Interviewer: The starting design is a nanobody against a HigA family addiction module antidote protein from Leptolyngbyaceae.

Target: MTETRFNHLPLCDRPMPAAEVIKDMYMEDMSGAQLATAIDVSASTVSRMLNGKSALTPELAIKICAHIGGSPAVLMRIETEYRLAIAQLETDTSKIKPRELVTA

Nanobody: EVQLQASGGGLVQPGGSLRLSCAASGIRISYYEMSWYRQAPGKQREVVATINFFGEIKYQDSVEGRFTISRDMAKNTVYLQMNSLKPEDTAVYFCNAQHILKPGIQYWGQGTQVTVSS

Modelled complex:
């Protein structure tokens, strides 16, 4: 992954796509092609997700975890926080006003 | 080989402070939920503080406001700053690393004794 827009943050605060976590778990044990075969998904689908060309979907997360273990919910939270962080860099909210809330 | 080396324990008077360190080797702590546990004589081991993958922190009610968990990714080390220590905090303190994705993969450090007495 080559995302650098978060380099101003400490390492523990930088958002990370689920693809990087998945690769770190299996970089020495399995190729993307082997993973694709194991979960009956096209090699192109797995490759695009692992290379950051597409987001991890809930269905793909479930299939991956069925093979490698772990929690699809954890993978999806990782991905969602990453995608939200990217979207926050790219989404202009300057014209959107917070709703004023009345406290008790 | 994975090792979690806990250190920094000792004897301290009530109201005193200690800083525990847990240096990890063989894993990157960023892929683990890191916790401090303690076990007093005759009691079950209990979780004291946890910092997860996302940086979210939880404390046992009895230590919140007095203890602070933190981590340094560059040193691959997790810390527990213990202030306003009480005799009830006397225990062996252990660090624990729980893998965020592989259930059942966890590691324990050897304990470090903390004794709070006048």
């Amino acid at each position: 992954m080559t995302e650098t827009r978060f380099n101003h943050l400490p390492l523990c605060d930088r958002p990370m796509p689920a693809a990087e976590v998945i690769k770190d778990m299996y970089m020495e044990d399995m190729s993307g092609a082997q993973l694709a075969t194991a979960i009956d998904v096209s090699a192109s689908t797995v490759s695009r997700m692992l290379n950051g060309k597409s987001a991890l979907t809930p269905e793909l997360a479930i299939k991956i975890c069925a093979h490698i273990g772990g929690s699809p919910a954890v993978l999806m939270r990782i991905e969602t926080e990453y995608r939200l962080a990217i979207a926050q860099l790219e989404t202009d909210t300057s014209k959107i006003k917070p709703r004023e809330l009345v406290t008790a | 080989e994975v090792q979690l080396q806990a250190s920094g324990g000792g004897l301290v008077q009530p109201g005193g402070s200690l800083r525990l360190s847990c240096a990890a080797s063989g894993i990157r702590i960023s892929y683990y939920e890191m916790s401090w546990y303690r076990q007093a004589p005759g009691k079950q081991r209990e979780v004291v503080a946890t910092i997860n993958f996302f940086g979210e922190i939880k404390y046992q009610d009895s230590v919140e406001g007095r203890f602070t968990i933190s981590r340094d990714m560059a040193k691959n080390t997790v810390y527990l700053q213990m202030n306003s220590l009480k005799p009830e905090d006397t225990a062996v303190y252990f660090c624990n690393a729980q893998h965020i994705l592989k259930p059942g993969i966890q590691y324990w450090g050897q304990g470090t004794q903390v004794t709070v007495s006048s």

With residues numbered sequentially, not by antibody convention, how does it sit?

Designer: It lies against a mostly helical surface. In CDR1, Y31 meets target M16 and D24. In CDR2, F53 and F54 touch target I78, and E56 forms a salt bridge with target R77. CDR3's L101 and K102 reach target M25, and framework M73 rests on target L11 and C12. These structures and all outcomes are model predictions, so experiments might disagree.

Interviewer: Taking that as the template, what does S30→K do?

Designer: S30 has no stable contact. The variant scores above the start and becomes the template. K30 leans on target M16, and binder R28 gains a salt bridge with target D24; either may help here.

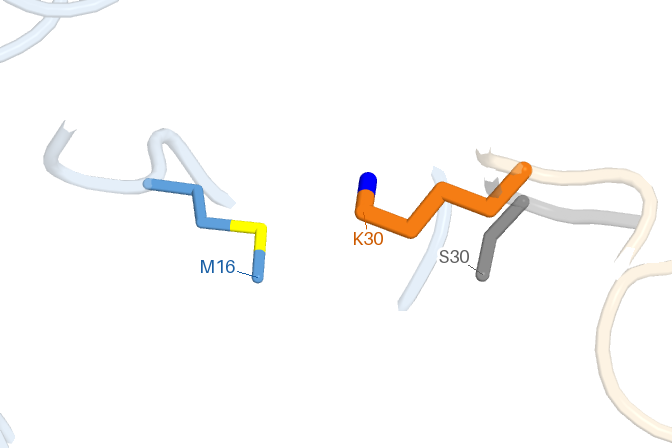
S30→K beside target M16, with the old side chain gray, the new orange and target residues blue. Dashes in these pictures mark polar contacts in a single prediction; only those that persist from model to model count as bonds in the text.

Interviewer: What about L101→V with K102→N?

Designer: L101 touches target M25, Y26, V74 and L75; K102 meets target Y26 and hydrogen-bonds to the I68 backbone. The pair underperforms in silico. Both replacements make hydrogen bonds, but the binder loses contacts with target M25, a possible cause that neither swap can be blamed for alone.

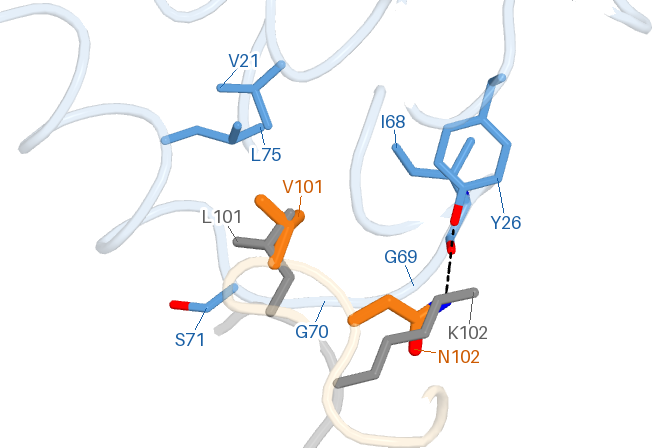
L101→V and K102→N near target Y26, G70 and L75.

Interviewer: And Y31→R, F54→I and I100→R?

Designer: Y31 covers target M16, V21, D24 and M25, F54 covers target R77, I78 and E81, and I100 grazes target V74. The predicted effect is strongly negative. No reliable pose emerges, so contacts cannot explain it.

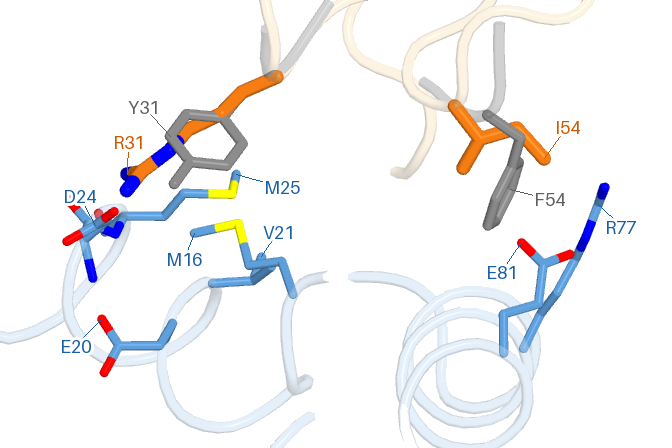
Y31→R and F54→I, laid onto the earlier pose, near target D24 and R77.

Interviewer: How about Y31→F, I100→V and L101→V?

Designer: Y31 hydrogen-bonds to target D24, I100 skims target V74, and L101 sits against target M25 and L75. The modelled interaction gets stronger, making this the template. F31 still touches target D24 without that bond, V100 reaches target I78, and V101 forms a backbone hydrogen bond with target S71. Smaller side chains may seat CDR3 better, though no swap is isolated.

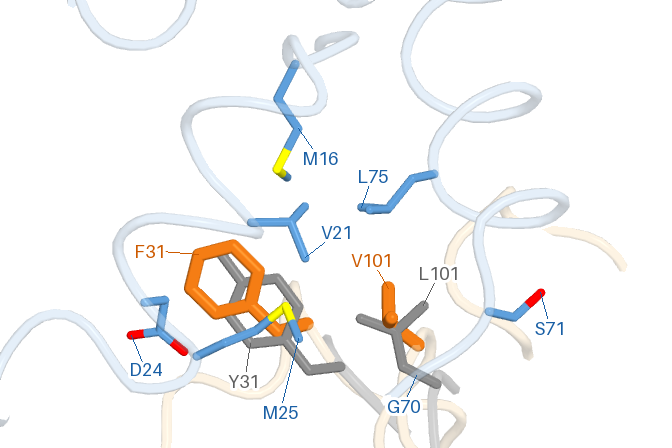
L101→V and Y31→F near target D24, M25 and S71.

Interviewer: What happens with F54→Y and E56→D?

Designer: Both old residues engage target R77, E56 through its salt bridge. This scores below the template. Y54 adds a hydrogen bond to the target I78 backbone, but D56 loses the bridge, probably because aspartate is shorter.

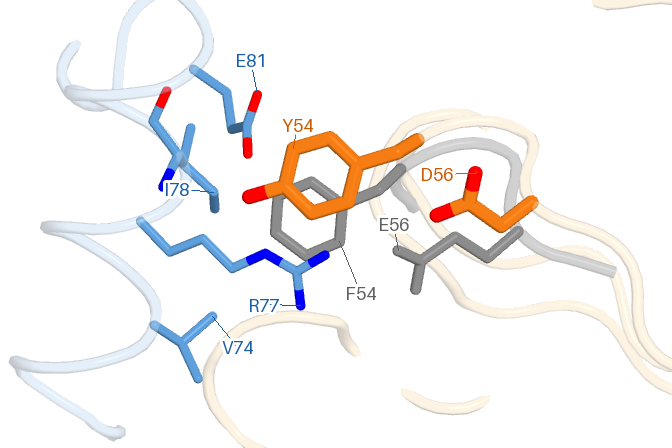
F54→Y and E56→D near target R77 and I78.

Interviewer: And F54→E?

Designer: F54 lies across target R77, I78 and E81. The variant underperforms badly in silico, with no dependable pose. Glutamate removes the ring and may repel target E81.

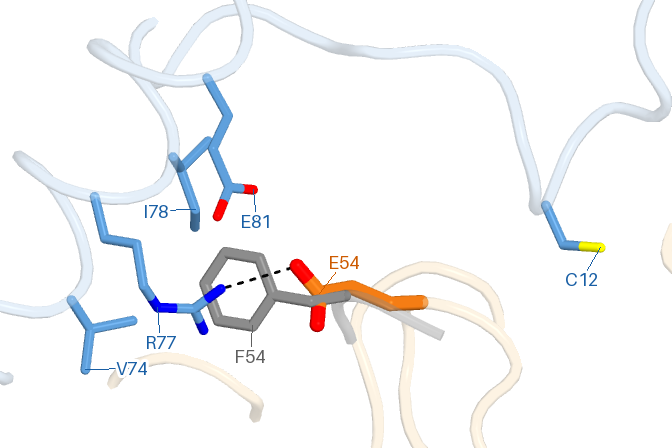
F54→E near target R77, I78 and E81.

Interviewer: What does N52→D do?

Designer: N52 makes no lasting contact. The predicted effect is neutral, so the template stays. D52 also stays clear of the target, which probably explains the tolerance.

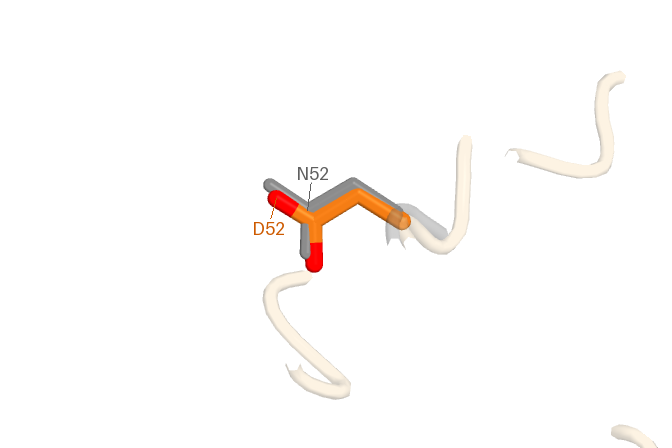
N52→D, with no target residue close enough to draw.

Interviewer: F53→V with F54→Y?

Designer: F53 touches target M16, V21 and I78, and F54 shares that isoleucine. The modelled interaction gets much weaker. Y54 keeps its neighbours, but V53 loses contact, suggesting valine is too short for this nonpolar patch.

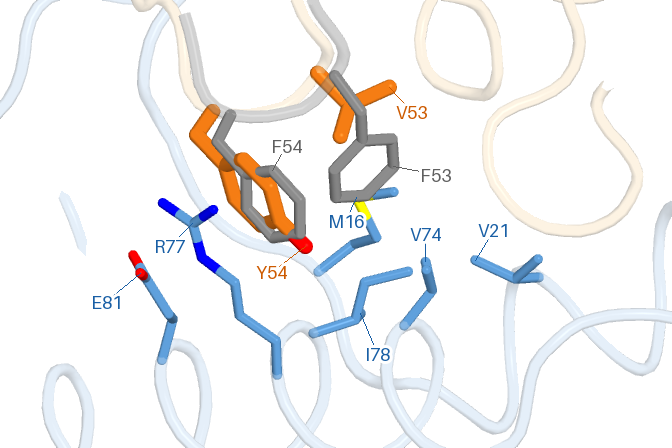
F53→V and F54→Y near target M16, V21 and I78.

Interviewer: What about K30→M?

Designer: K30 rests on target M16 and now forms a salt bridge with target E20. The variant scores about level and is not kept. M30 retains only the contact with target M16, so the bridge seems dispensable.

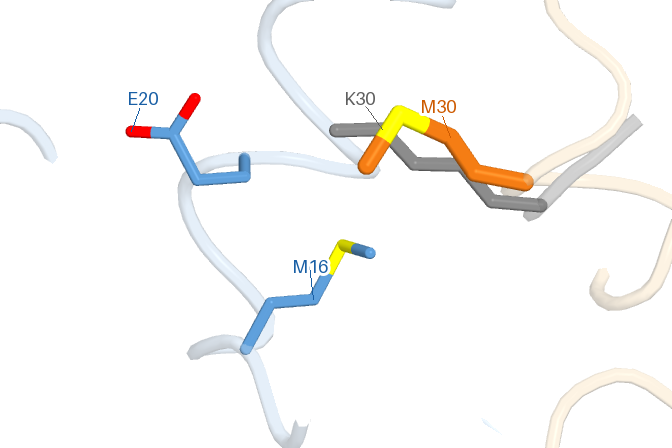
K30→M beside target M16 and E20.

Interviewer: And K30→Y, F54→Y and V100→M?

Designer: K30 meets target M16 and E20, while F54 and V100 touch target I78. This scores far below the template. Both tyrosines hydrogen-bond to the target backbone, but M100 only brushes target V74, and binder F53, M73 and K102 lose contacts. The added bulk may unseat the nanobody.

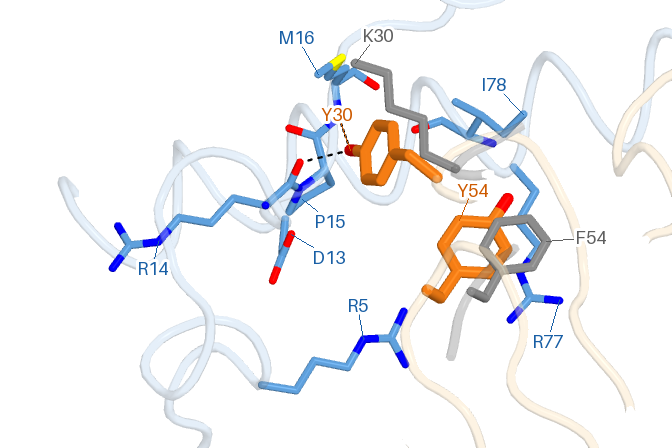
K30→Y and F54→Y near target R14, M16 and I78.

Interviewer: How about R28→K, F54→Y and V100→Q?

Designer: R28 pairs with target D24; F54 and V100 meet target I78. The predicted effect is large and negative. K28 and Y54 preserve their contacts, but Q100 leaves target I78, and binder F53 and V101 lose target V21 and M25, respectively. Poorer nonpolar packing is a plausible cause.

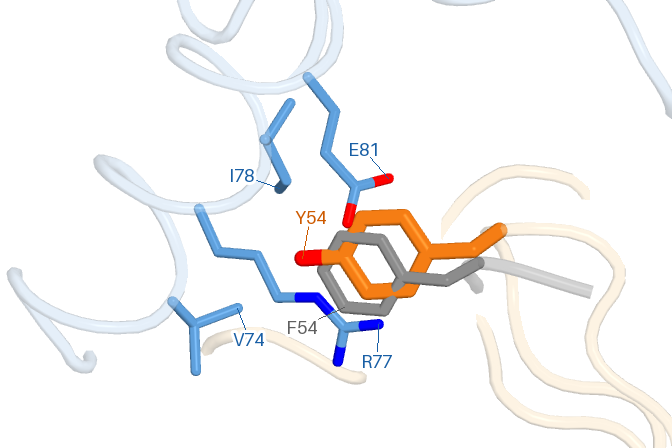
F54→Y near target R77, I78 and E81.

Interviewer: And F53→Y alone?

Designer: F53 spans target M16, V21 and I78. The modelled interaction weakens. Y53 loses target M16, perhaps because its hydroxyl suits this greasy surface poorly.

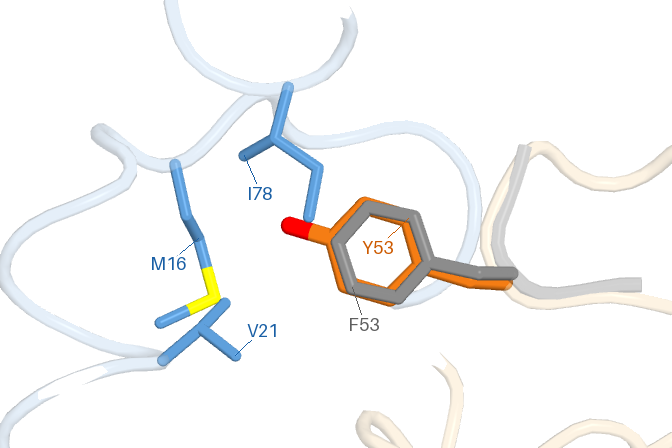
F53→Y near target M16, V21 and I78.

Interviewer: What of K30→S with F31→V?

Designer: Both old residues meet target M16 and E20, and F31 also reaches target V21 and D24. Performance in silico is about unchanged, and the template stays. V31 keeps only target M16, which S30 scarcely reaches. The contacts don't explain why so little changes.

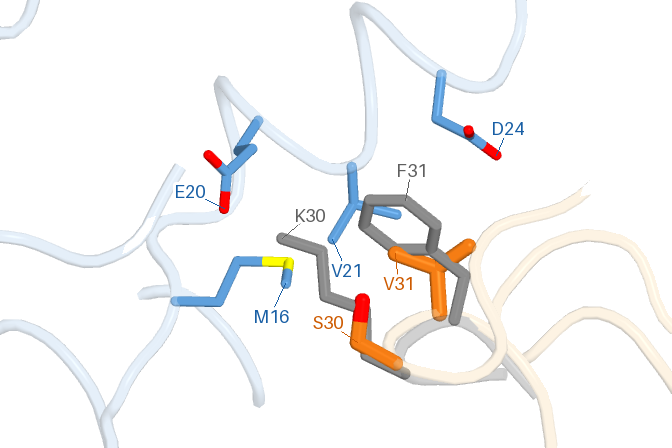
K30→S and F31→V near target M16, E20 and D24.

Interviewer: F31→V, F54→Y and V101→N?

Designer: F31 covers the target around V21, F54 around I78, and V101 touches target M25, G70 and L75. The variant underperforms heavily in silico. Despite new polar contacts elsewhere, V31 covers less and binder K102 loses target I68 and G69. Placing polar N101 against nonpolar target V74 and L75 may be costly.

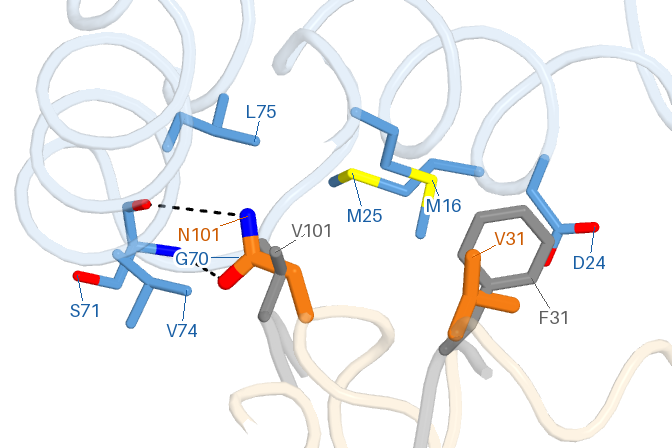
V101→N and F31→V near target M16, S71 and L75.

Interviewer: What about R28→S, F53→L and F54→W?

Designer: R28 bridges to target D24, and both rings lie on target I78. The predicted effect is negative. W54 keeps its neighbours, but S28 loses the bridge, L53 retains only target I78, and binder V100 slips off that residue. Any of these losses could contribute.

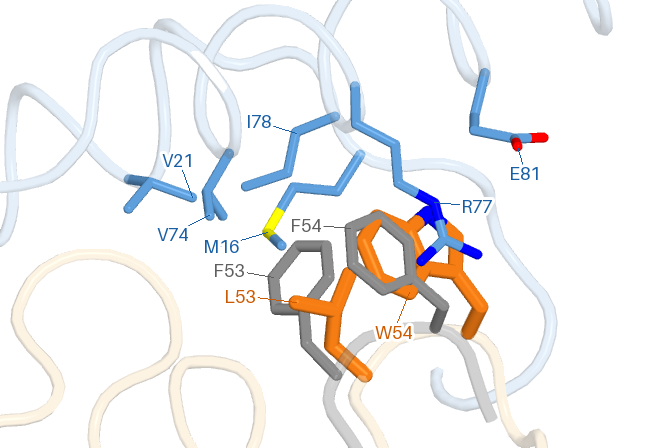
F53→L and F54→W near target V21, R77 and I78.

Interviewer: And F54→I by itself?

Designer: F54 contacts target R77, I78 and E81. The swap scores far below the template. I54 merely grazes target R77, and binder K30, F53 and V100 lose contacts. Being nonpolar seems insufficient; the flat ring probably matters.

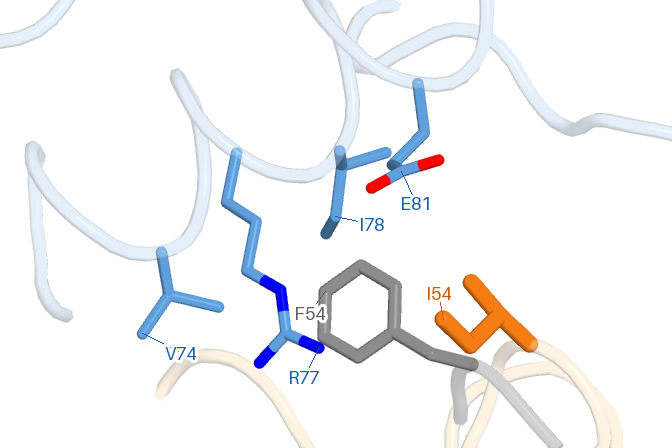
F54→I near target R77, I78 and E81.

Interviewer: How do F31→L and K102→F fare?

Designer: F31 touches target M16, E20, V21 and D24; K102 meets target M25, G69 and the I68 backbone. The modelled interaction gets weaker. L31 loses target E20 and V21, and F102 lies against target I68 without the hydrogen bond. Either change might be responsible.

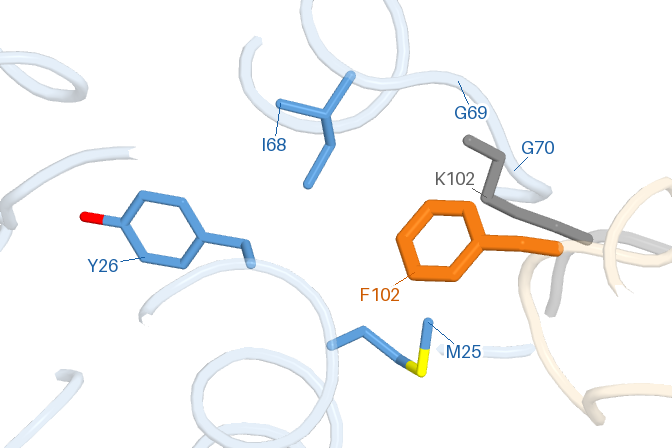
K102→F near target M25, I68 and G69.

Interviewer: And E33→N with M34→L?

Designer: Neither old residue has a stable target contact. The pair outperforms the template in silico and replaces it. The new residues don't engage the target either, so contacts offer no explanation; an indirect effect on CDR1's shape is possible.

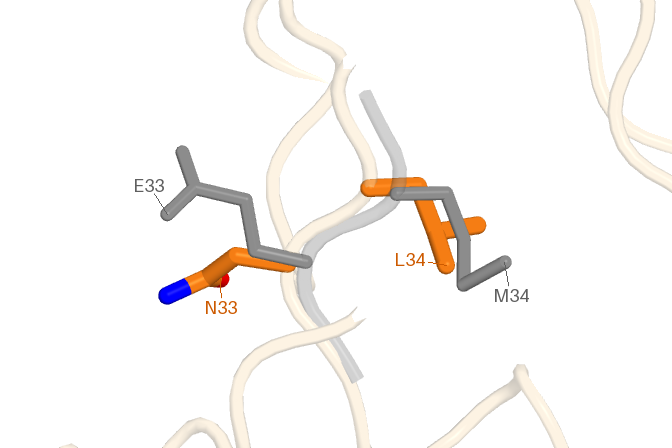
E33→N and M34→L, with no target residue close enough to draw.

Interviewer: What about K30→S, F31→P and F53→Y?

Designer: All three old residues touch target M16. The predicted effect is sharply negative. Y53 keeps its contacts, but S30 hardly reaches target M16 and P31 retains only target D24. Proline may also distort the loop.

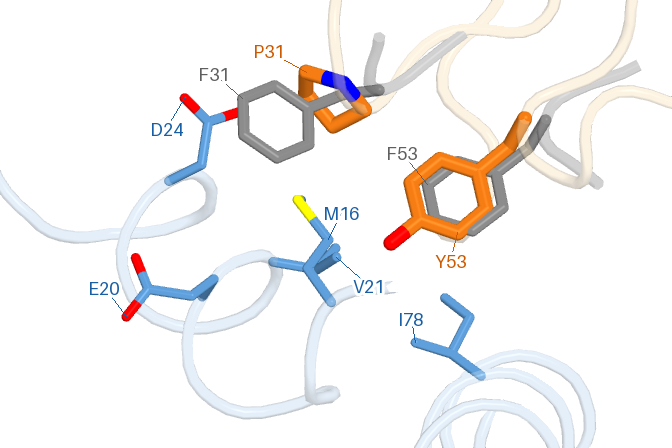
F31→P and F53→Y near target M16, D24 and I78.

Interviewer: Which design comes out best?

Designer: The one carrying S30→K, Y31→F, E33→N, M34→L, I100→V and L101→V. It scores far above the start, with moderate confidence in its predicted interface.

Final design: EVQLQASGGGLVQPGGSLRLSCAASGIRIKFYNLSWYRQAPGKQREVVATINFFGEIKYQDSVEGRFTISRDMAKNTVYLQMNSLKPEDTAVYFCNAQHVVKPGIQYWGQGTQVTVSS

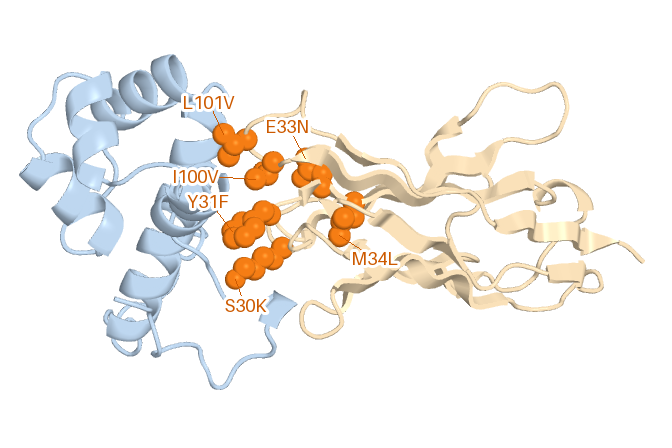
The final complex, target pale blue and binder pale orange, with side chains changed from the start as orange spheres.

Interviewer: So what does this target want from a binder?

Designer: The predictions favor phenylalanine at binder positions 53 and 54, around target I78, and single swaps support both. Combined swaps suggest compact nonpolar residues at 100 and 101, glutamate at 56 for target R77, a positive charge at 28 for target D24, and lysine at 102 beside the target I68 backbone. Binder positions 30 and 31 are more forgiving, though the best design has lysine and phenylalanine there, with N33 and L34 nearby.

They disfavor glutamate or isoleucine at 54 and tyrosine or smaller side chains at 53. With less certainty, they also argue against polar residues at 100 and 101, proline at 31, and tyrosine at 54, which appears only in underperforming combinations.